The target is uL24, a protein of the bacterial large ribosomal subunit. The site bound in the models spans several of its strands and neighbouring loops, mixing charged side chains, small hydrophobic patches and a glutamine-rich stretch. The binder is a nanobody.

Target sequence: MRIKKGDSVVVIAGKDKGKKGKVLQVIPKNNKVIVEGVNIITKHQKPTGQNQQGGIIKREAAIDASNVMYFEKKADQGVRIGFKFLENGDKVRVSKKTGEVID

Starting nanobody: QVQLQESGGGLVQPGGSLRLSCAASGFTLSDYYMSWVRQAPGEGREWVSSITLYTGFKYYDDSVKGRFTIARDNVKNTLYLLMDSLKSDDTAVYYCTTDNRYSISGEPLNVWGQGTQVTVSS

Co-folded model of the target and the binder:
């Protein structure tokens, strides 16, 4: 998955199209992400040993990662992510729009 | 050691206002998804409001939306709940807590305060 936790993204499809937010969590197995302020659901939840709050809870639900793009502030738009190798052999993400290193 | 300490509760008349504070020590409050939770006598714990760690999106239970405001002061490392237009149904012990789901470090934190009593009576 090209999107990482903490990335700024923009929603490009669905009911939340145009919303921007930071990635709270990545779920690579299902190709999903959780983004601040996006796909807000209402969930009835009972307290558990690890999550001691209950009742009716509003929170972000996962969306398909194909529905978001990395938001590059300098380009003021969503951009596709490419990769390149640094001199030390490390693989880093780059903006396909500007060529800038994202990592 | 990490701690949350609530304060600012009290007795108010219906329609009154209170500001609850939740001071964090031993950790940086803005690194975590934070929540207010309340518990009335004989009831389960009820989620009230949350604030997200990055940009600070705010969410409210429908029963308090428009009346309560969650806020965070990163300099004082303190979470607030500003409560307006209080009703008798708001009578409860109010807790602040780390939302044990998300953090900047990726390490969840399960910390609860001891609570502060809010009593709304005519």
């Amino acid at each position: 998955m090209r999107i990482k936790k903490g990335d700024s993204v923009v929603v490009i499809a669905g009911k939340d199209k145009g919303k921007k937010g930071k990635v709270l969590q990545v779920i690579p197995k299902n190709n999903k992400v959780i983004v601040e302020g996006v796909n807000i659901i209402t969930k009835h939840q009972k307290p558990t040993g690890q999550n001691q709050q209950g009742g009716i809870i509003k929170r972000e639900a996962a969306i398909d990662a194909s529905n978001v793009m990395y938001f590059e502030k300098k380009a003021d738009q969503g951009v596709r992510i490419g990769f390149k190798f640094l001199e030390n052999g490390d693989k880093v993400r780059v903006s396909k729009k500007t060529g800038e290193v994202i990592d | 050691q990490v701690q949350l300490q609530e304060s600012g509760g009290g007795l108010v008349q219906p329609g009154g206002s209170l500001r609850l504070s939740c001071a964090a020590s031993g950790f940086t409050l803005s690194d975590y998804y934070m929540s207010w939770v309340r518990q009335a006598p004989g009831e389960g714990r009820e989620w009230v409001s949350s604030i997200t760690l990055y940009t600070g999106f705010k969410y409210y239970d429908d029963s308090v939306k428009g009346r309560f405001t969650i806020a965070r002061d990163n300099v004082k490392n303190t979470l607030y709940l500003l409560m307006d237009s209080l009703k008798s149904d708001d009578t409860a012990v109010y807790y602040c807590t780390t939302d044990n789901r998300y953090s900047i470090s990726g390490e969840p934190l399960n910390v609860w305060g001891q609570g502060t009593q809010v009593t709304v009576s005519s």

Every structure and every change in binding here comes from prediction, not experiment. Residues are numbered sequentially along each chain, not by an antibody scheme. All substitutions are in the nanobody, and each variant is built from and compared with the reference, the best design so far.

Problem: Tyrosine 59 in CDR2 lies against target Ile40 and hydrogen-bonds to target Glu60 and the Gly37 backbone. Tyrosine 102 in CDR3 covers target Leu24, Gln25 and Ile34. What follows from changing tyrosine 59 to tryptophan and tyrosine 102 to glutamate?

Solution: The modelled interaction gets much weaker, and no reliable bound structure emerges. Tryptophan lacks the hydroxyl and glutamate brings charge to a largely hydrophobic patch, so either could be responsible.

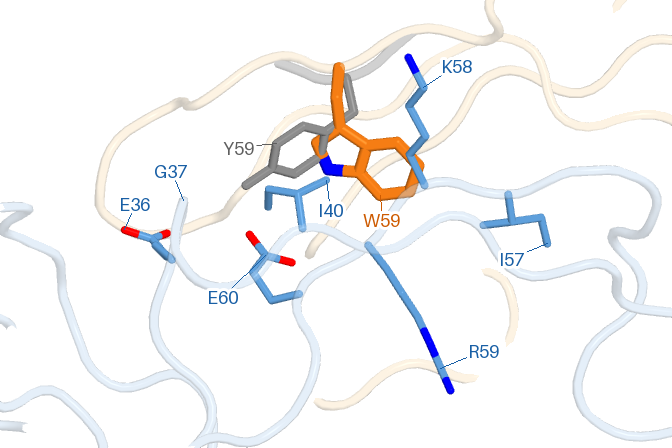
Tyrosine 59 to tryptophan, overlaid on the earlier pose, with the old side chain gray, the new one orange and target residues including Gly37, Ile40 and Glu60 blue. Here and below, any dashes link polar atoms that lie close in one sampled model; a bond that most other predictions lack is treated as absent in the text.

Problem: In CDR2, threonine 55 hydrogen-bonds to target Glu36, and phenylalanine 57 rests on target Glu36 and Gly37. How does a variant with threonine 55 to serine and phenylalanine 57 to methionine fare?

Solution: The modelled interaction gets stronger, and this variant becomes the reference. Serine preserves the hydrogen bonding, while methionine touches only target Gly37. Removing an aromatic ring from beside a carboxylate may help, though neither substitution is tested alone.

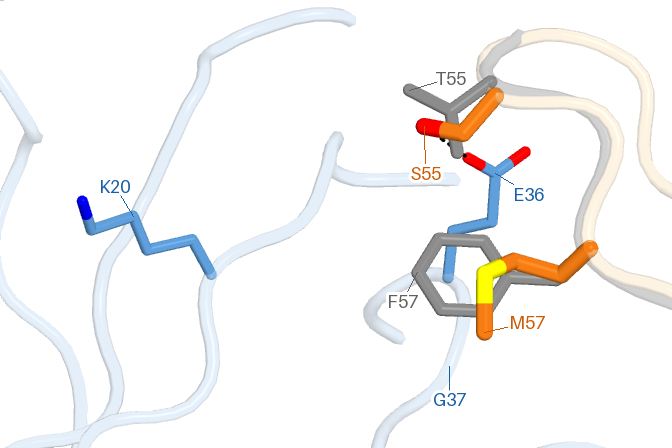
Threonine 55 to serine and phenylalanine 57 to methionine, beside target Lys20, Glu36 and Gly37.

Problem: Tyrosine 33 in CDR1 and tyrosine 59 in CDR2 each hydrogen-bond to target Glu60. What happens on changing tyrosine 33 to histidine and tyrosine 59 to threonine?

Solution: A far weaker modelled interaction results, and the nanobody cannot be placed with confidence. The shorter side chains probably fail to reach the target's glutamate.

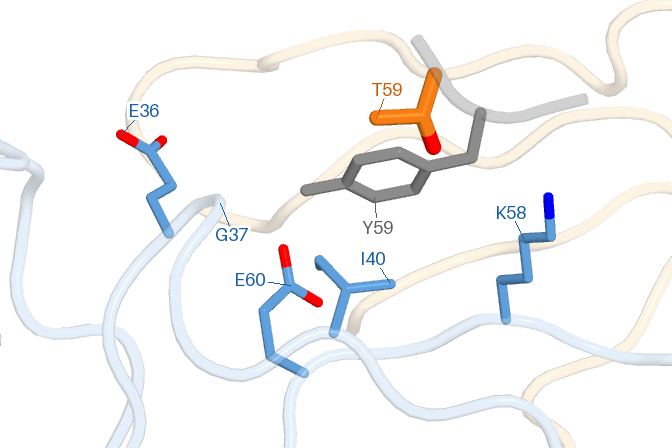
Tyrosine 59 to threonine, near target Gly37, Ile40 and Glu60.

Problem: In CDR2, leucine 53 touches target Leu24, and serine 55 hydrogen-bonds to target Glu36. What is the effect of leucine 53 to methionine with serine 55 to glutamine?

Solution: The pair makes the modelled interaction stronger and is carried into the reference. Methionine stays on target Leu24. Glutamine keeps the backbone hydrogen bond to target Glu36 but trades the side-chain bond for packing. Elsewhere, binder Tyr33 settles against target Glu60 and binder Asp99 engages target Asn51, while binder Tyr54 leaves target Gly6. The benefit may come from a better overall fit.

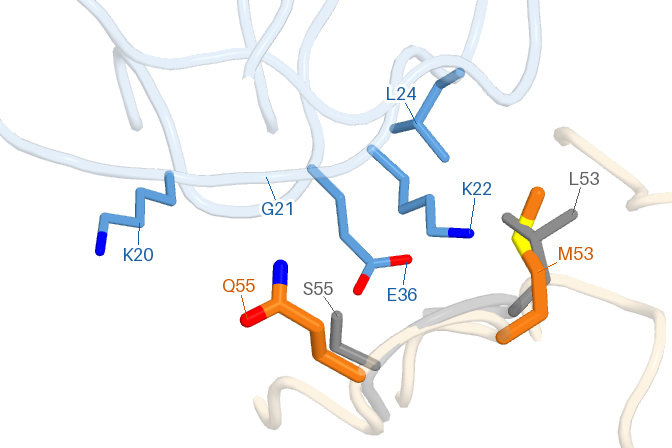
Leucine 53 to methionine and serine 55 to glutamine, with target Lys22, Leu24 and Glu36.

Problem: In CDR3, the backbone of serine 103 hydrogen-bonds to target Lys5, while serine 105 has no lasting partner. What comes of serine 103 to arginine and serine 105 to aspartate?

Solution: The modelled interaction weakens. Arginine retains the backbone bond but places a positive charge near target Lys5, which probably repels it. Aspartate finds no steady contact, and binder Asp99 loses target Asn51.

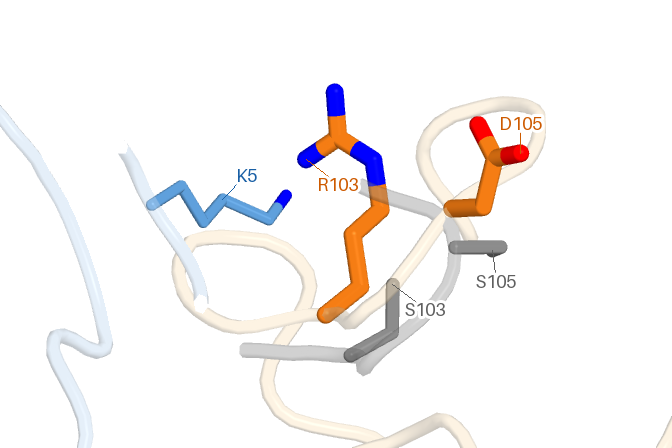
Serine 103 to arginine and serine 105 to aspartate, with target Lys5.

Problem: Methionine 57 rests on target Gly37, and isoleucine 104 in CDR3 only grazes target Lys5. How does the design respond to methionine 57 to arginine and isoleucine 104 to tyrosine?

Solution: Its modelled interaction becomes much weaker. Arginine lies along target Glu36 and Gly37, and tyrosine reaches target Ile27 and Ile34. However, the binder's framework loses contacts with target Gln53 and Gly54, suggesting that local gains come at the expense of the fit elsewhere.

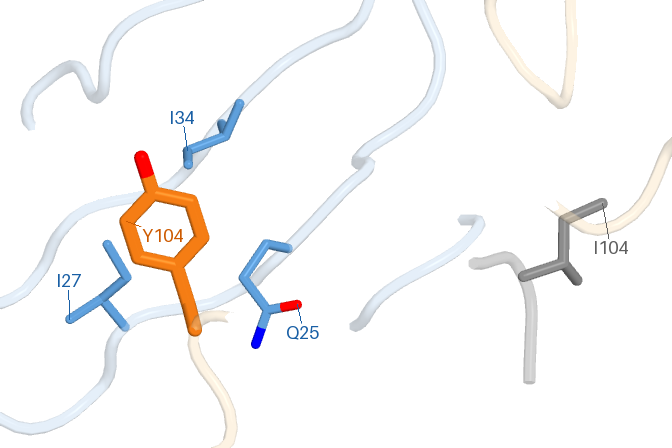
Isoleucine 104 to tyrosine near target Gln25, Ile27 and Ile34, with the old binder overlaid on the new pose.

Problem: Glutamine 55 lies against target Glu36, and asparagine 100 in CDR3 hydrogen-bonds to the backbone of target Gln50. What do glutamine 55 to tyrosine and asparagine 100 to threonine do?

Solution: They leave the modelled interaction far weaker. Tyrosine adds packing against target Gly21 and Lys22, but threonine lets go of target Gln50, and binder Trp47 and Asp99 lose backbone bonds to the same loop. A looser hold on that loop may outweigh the added packing.

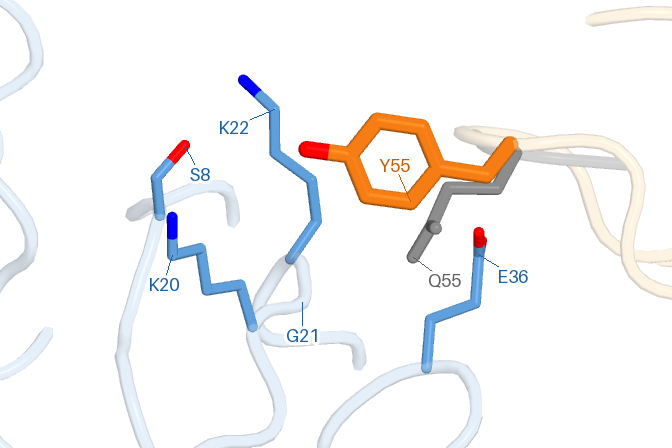
Glutamine 55 to tyrosine, beside target Gly21, Lys22 and Glu36.

Problem: Methionine 57 contacts target Gly37, while arginine 101 in CDR3 brushes target Asn51, Gln53 and Arg59. What results from methionine 57 to glutamine and arginine 101 to glutamine?

Solution: The modelled interaction gets weaker. Binder Gln57 moves onto target Glu36, and binder Gln101 hydrogen-bonds to target Arg59. These contacts do not explain the decline, which may instead reflect losses at target Asn51 and Gln53.

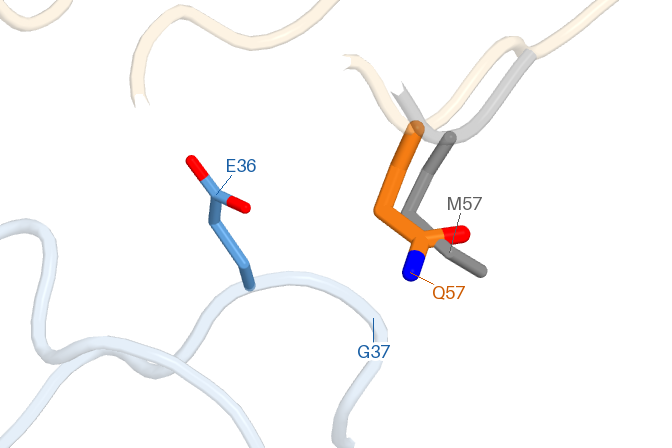
Methionine 57 to glutamine, next to target Glu36 and Gly37.

Problem: Tyrosine 54 in CDR2 spreads over target Lys22, Leu24 and Glu36, and glutamine 55 also meets that glutamate. What happens with tyrosine 54 to leucine and glutamine 55 to glycine?

Solution: The modelled interaction weakens sharply, leaving no dependable pose. Leucine offers less flat surface than the ring, and glycine may make the binder's loop too flexible.

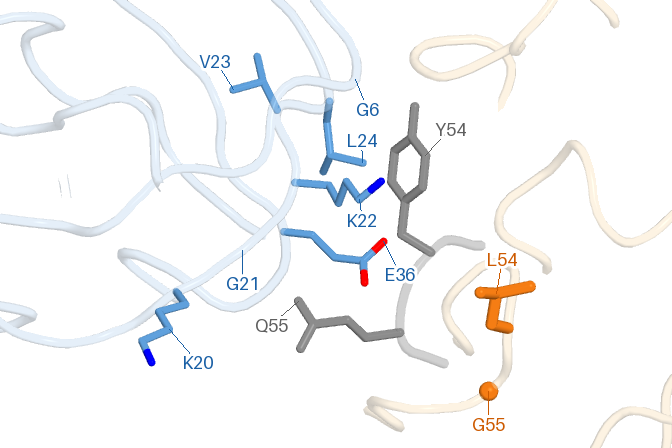
Tyrosine 54 to leucine and glutamine 55 to glycine, overlaid on the earlier pose near target Lys22, Leu24 and Glu36.

Problem: Binder Tyr54 and Tyr102 both lean on target Leu24. Where does changing tyrosine 54 to glutamate and tyrosine 102 to glutamine lead?

Solution: It leads to a much weaker modelled interaction, with the nanobody's position uncertain. Polar side chains are probably poor replacements for rings around a hydrophobic leucine.

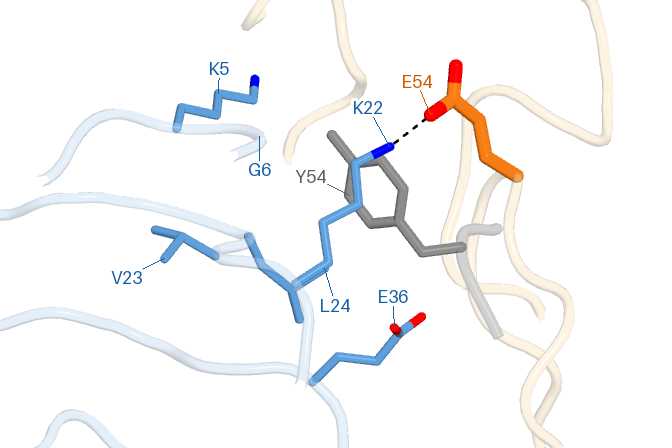
Tyrosine 54 to glutamate, among target Lys22, Leu24 and Glu36.

Problem: Tyrosine 59 touches target Ile40 and bonds to target Glu60, while glycine 106 in CDR3 skims target Lys5. What is the outcome of tyrosine 59 to glutamine and glycine 106 to alanine?

Solution: The modelled interaction is far weaker. Glutamine keeps target Ile40 but loses Glu60, and alanine makes no stable contact. Tyrosine's combination of a ring and a distant hydroxyl seems hard to replace here.

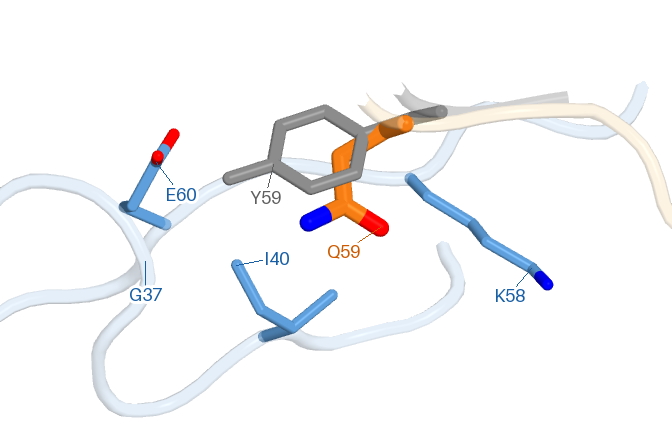
Tyrosine 59 to glutamine, with target Ile40, Lys58 and Glu60.

Problem: Tyrosine 33 presses on target Leu24 and hydrogen-bonds to target Glu60, whereas glycine 106 hardly meets target Lys5. How do tyrosine 33 to histidine and glycine 106 to histidine fare?

Solution: Together they greatly weaken the modelled interaction. Binder His33 retains only target Leu24, and binder His106 has no steady partner. The missing bond to target Glu60 is a plausible cause.

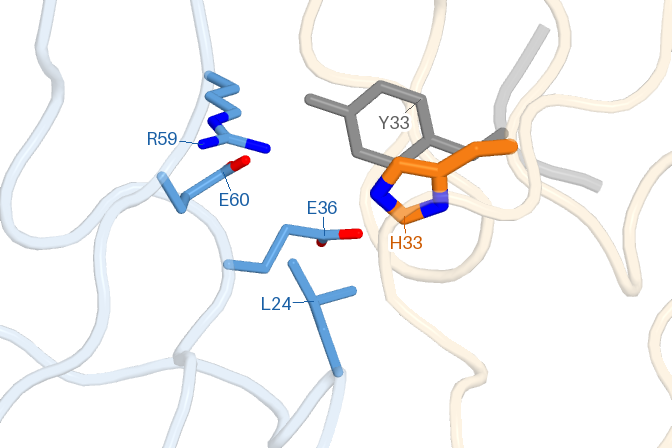
Tyrosine 33 to histidine, near target Leu24 and Glu60.

Problem: Tyrosine 54 covers target Lys22, Leu24 and Glu36, with glutamine 55 also against the glutamate. What follows from tyrosine 54 to phenylalanine and glutamine 55 to serine?

Solution: The modelled interaction gets much weaker. Phenylalanine keeps target Lys22 and Leu24 and adds Lys5 and Gly6. Both new residues hydrogen-bond to target Glu36, phenylalanine through its backbone, but neither packs against it. Serine was tolerated at 55 earlier, which hints that the tyrosine hydroxyl matters, without proving it.

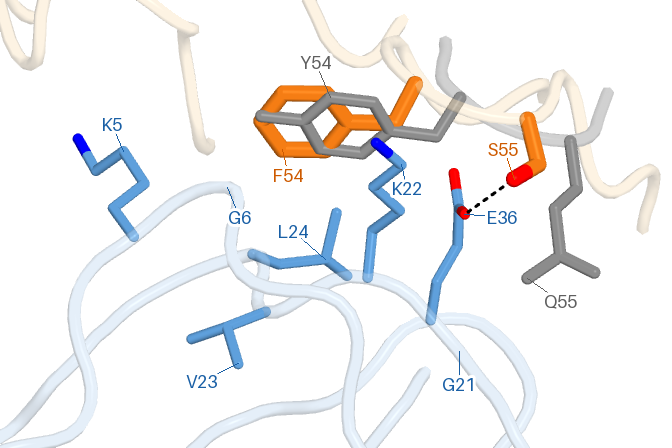
Tyrosine 54 to phenylalanine and glutamine 55 to serine, with target Lys5, Gly6, Lys22, Leu24 and Glu36.

Problem: Aspartate 99 in CDR3 hydrogen-bonds to target Asn51, Gln52 and Gln53, while asparagine 110 lightly touches target Gln52. What comes of aspartate 99 to lysine and asparagine 110 to glutamine?

Solution: The result is a far weaker modelled interaction, with no trustworthy arrangement of the complex. Lysine is long and positive, and its side chain cannot accept hydrogen bonds as aspartate does, so it probably disrupts this network.

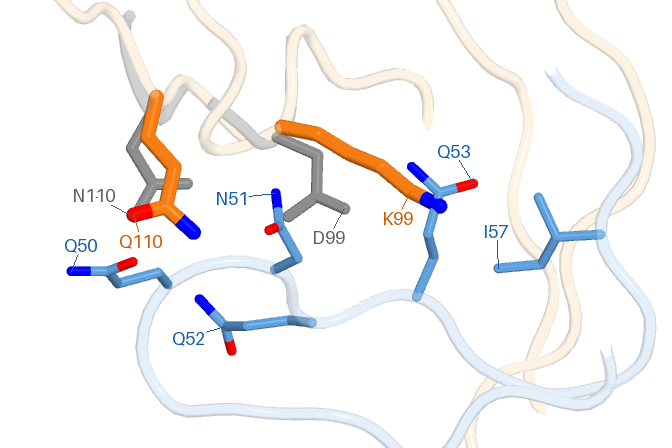
Aspartate 99 to lysine and asparagine 110 to glutamine, overlaid on the earlier pose beside target Asn51, Gln52 and Gln53.

Problem: Tyrosine 54 sits on target Lys22, Leu24 and Glu36, and glycine 106 just reaches target Lys5. What is the effect of tyrosine 54 to glutamate with glycine 106 to tryptophan?

Solution: The modelled interaction weakens greatly. Glutamate forms a salt bridge with target Lys22, and tryptophan covers target Lys5, Gly6, Lys22 and Leu24. Yet the nanobody shifts and loses framework contacts with target Gln53 and Gly54, a cost the new contacts apparently cannot repay.

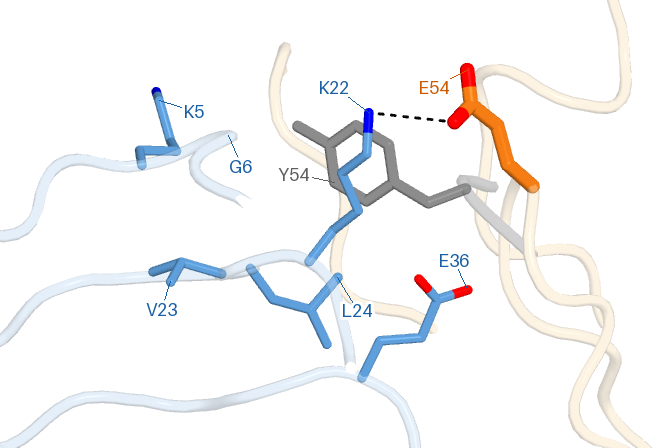
Tyrosine 54 to glutamate, with target Lys5, Lys22, Leu24 and Glu36.

Problem: Serine 35 in CDR1 makes glancing contact with target Gln53, and methionine 53 rests on target Leu24. What do serine 35 to glutamate and methionine 53 to arginine bring?

Solution: They bring a much weaker modelled interaction and no credible pose. Glutamate may crowd a space suited to serine, or arginine's charge may sit badly against the target's leucine.

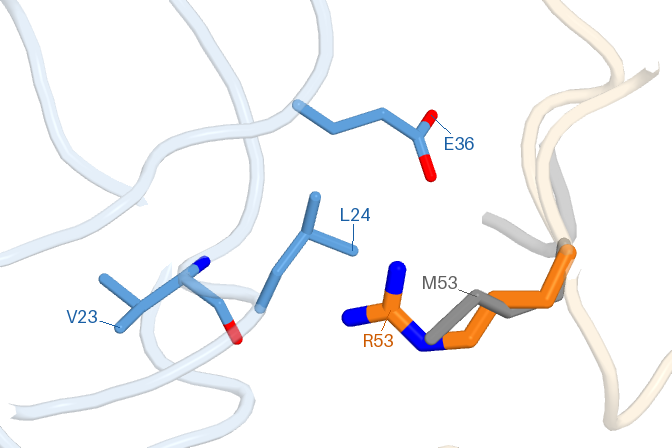
Methionine 53 to arginine, overlaid on the earlier pose near target Val23, Leu24 and Glu36.

Problem: Tyrosine 33 spans target Leu24 and Glu60, and glycine 56 in CDR2 grazes target Glu36. How does the design respond to tyrosine 33 to histidine and glycine 56 to tyrosine?

Solution: The modelled interaction ends up far weaker. Histidine scarcely reaches target Leu24 or Glu60, and the new tyrosine only brushes target Glu36. Every variant with histidine at 33 fares badly, suggesting that this position needs tyrosine's reach.

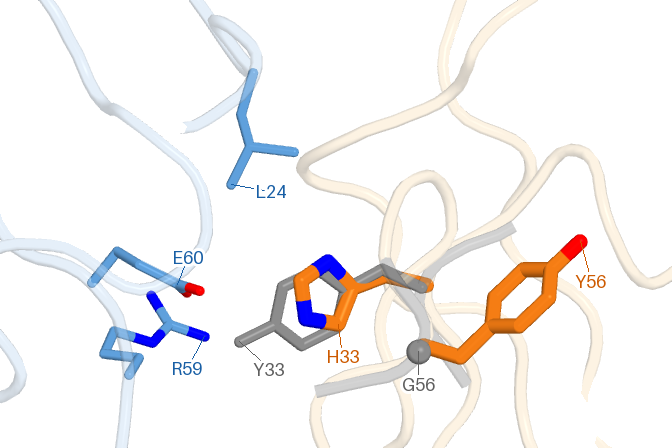
Tyrosine 33 to histidine and glycine 56 to tyrosine, with target Leu24, Arg59 and Glu60.

The best design overall is the reference established by the fourth variant. It carries leucine 53 to methionine, threonine 55 to glutamine (by way of serine) and phenylalanine 57 to methionine. Its modelled interaction is much stronger than the starting nanobody's, and its interface is predicted with moderate confidence.

Final nanobody: QVQLQESGGGLVQPGGSLRLSCAASGFTLSDYYMSWVRQAPGEGREWVSSITMYQGMKYYDDSVKGRFTIARDNVKNTLYLLMDSLKSDDTAVYYCTTDNRYSISGEPLNVWGQGTQVTVSS

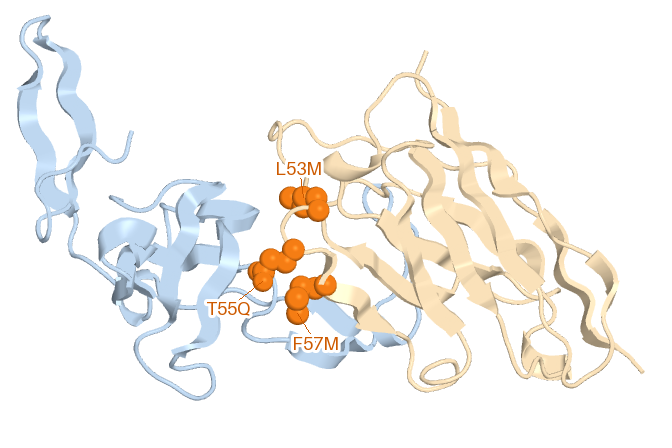
The whole final complex, with the target pale blue, the binder pale orange and the side chains that differ from the start as orange spheres.

Because substitutions came in pairs, the preferences of single positions remain inferences. On the target's strands, the predictions favor binder tyrosines: Tyr33 and Tyr59 to hydrogen-bond with target Glu60, and Tyr54 and Tyr102 to cover the patch around target Leu24. In CDR2 they favor flexible, uncharged side chains alongside those rings, with Met53 on target Leu24, Gln55 on target Glu36 and Met57 on target Gly37.

They also favor a firm hold on the target loop from Gln50 to Gly54. The binder supplies this through the short hydrogen-bonding side chains of Asp99 and Asn100, packing from framework Val37, Trp47 and Trp112, and backbone bonds from Arg45 and Trp47. Binder Asp62 adds a salt bridge to target Lys58. The predictions argue against replacing the interface tyrosines, putting charge against target Leu24 or placing a positive side chain beside target Lys5, and against bulky additions that gain local contacts while loosening the hold on that loop.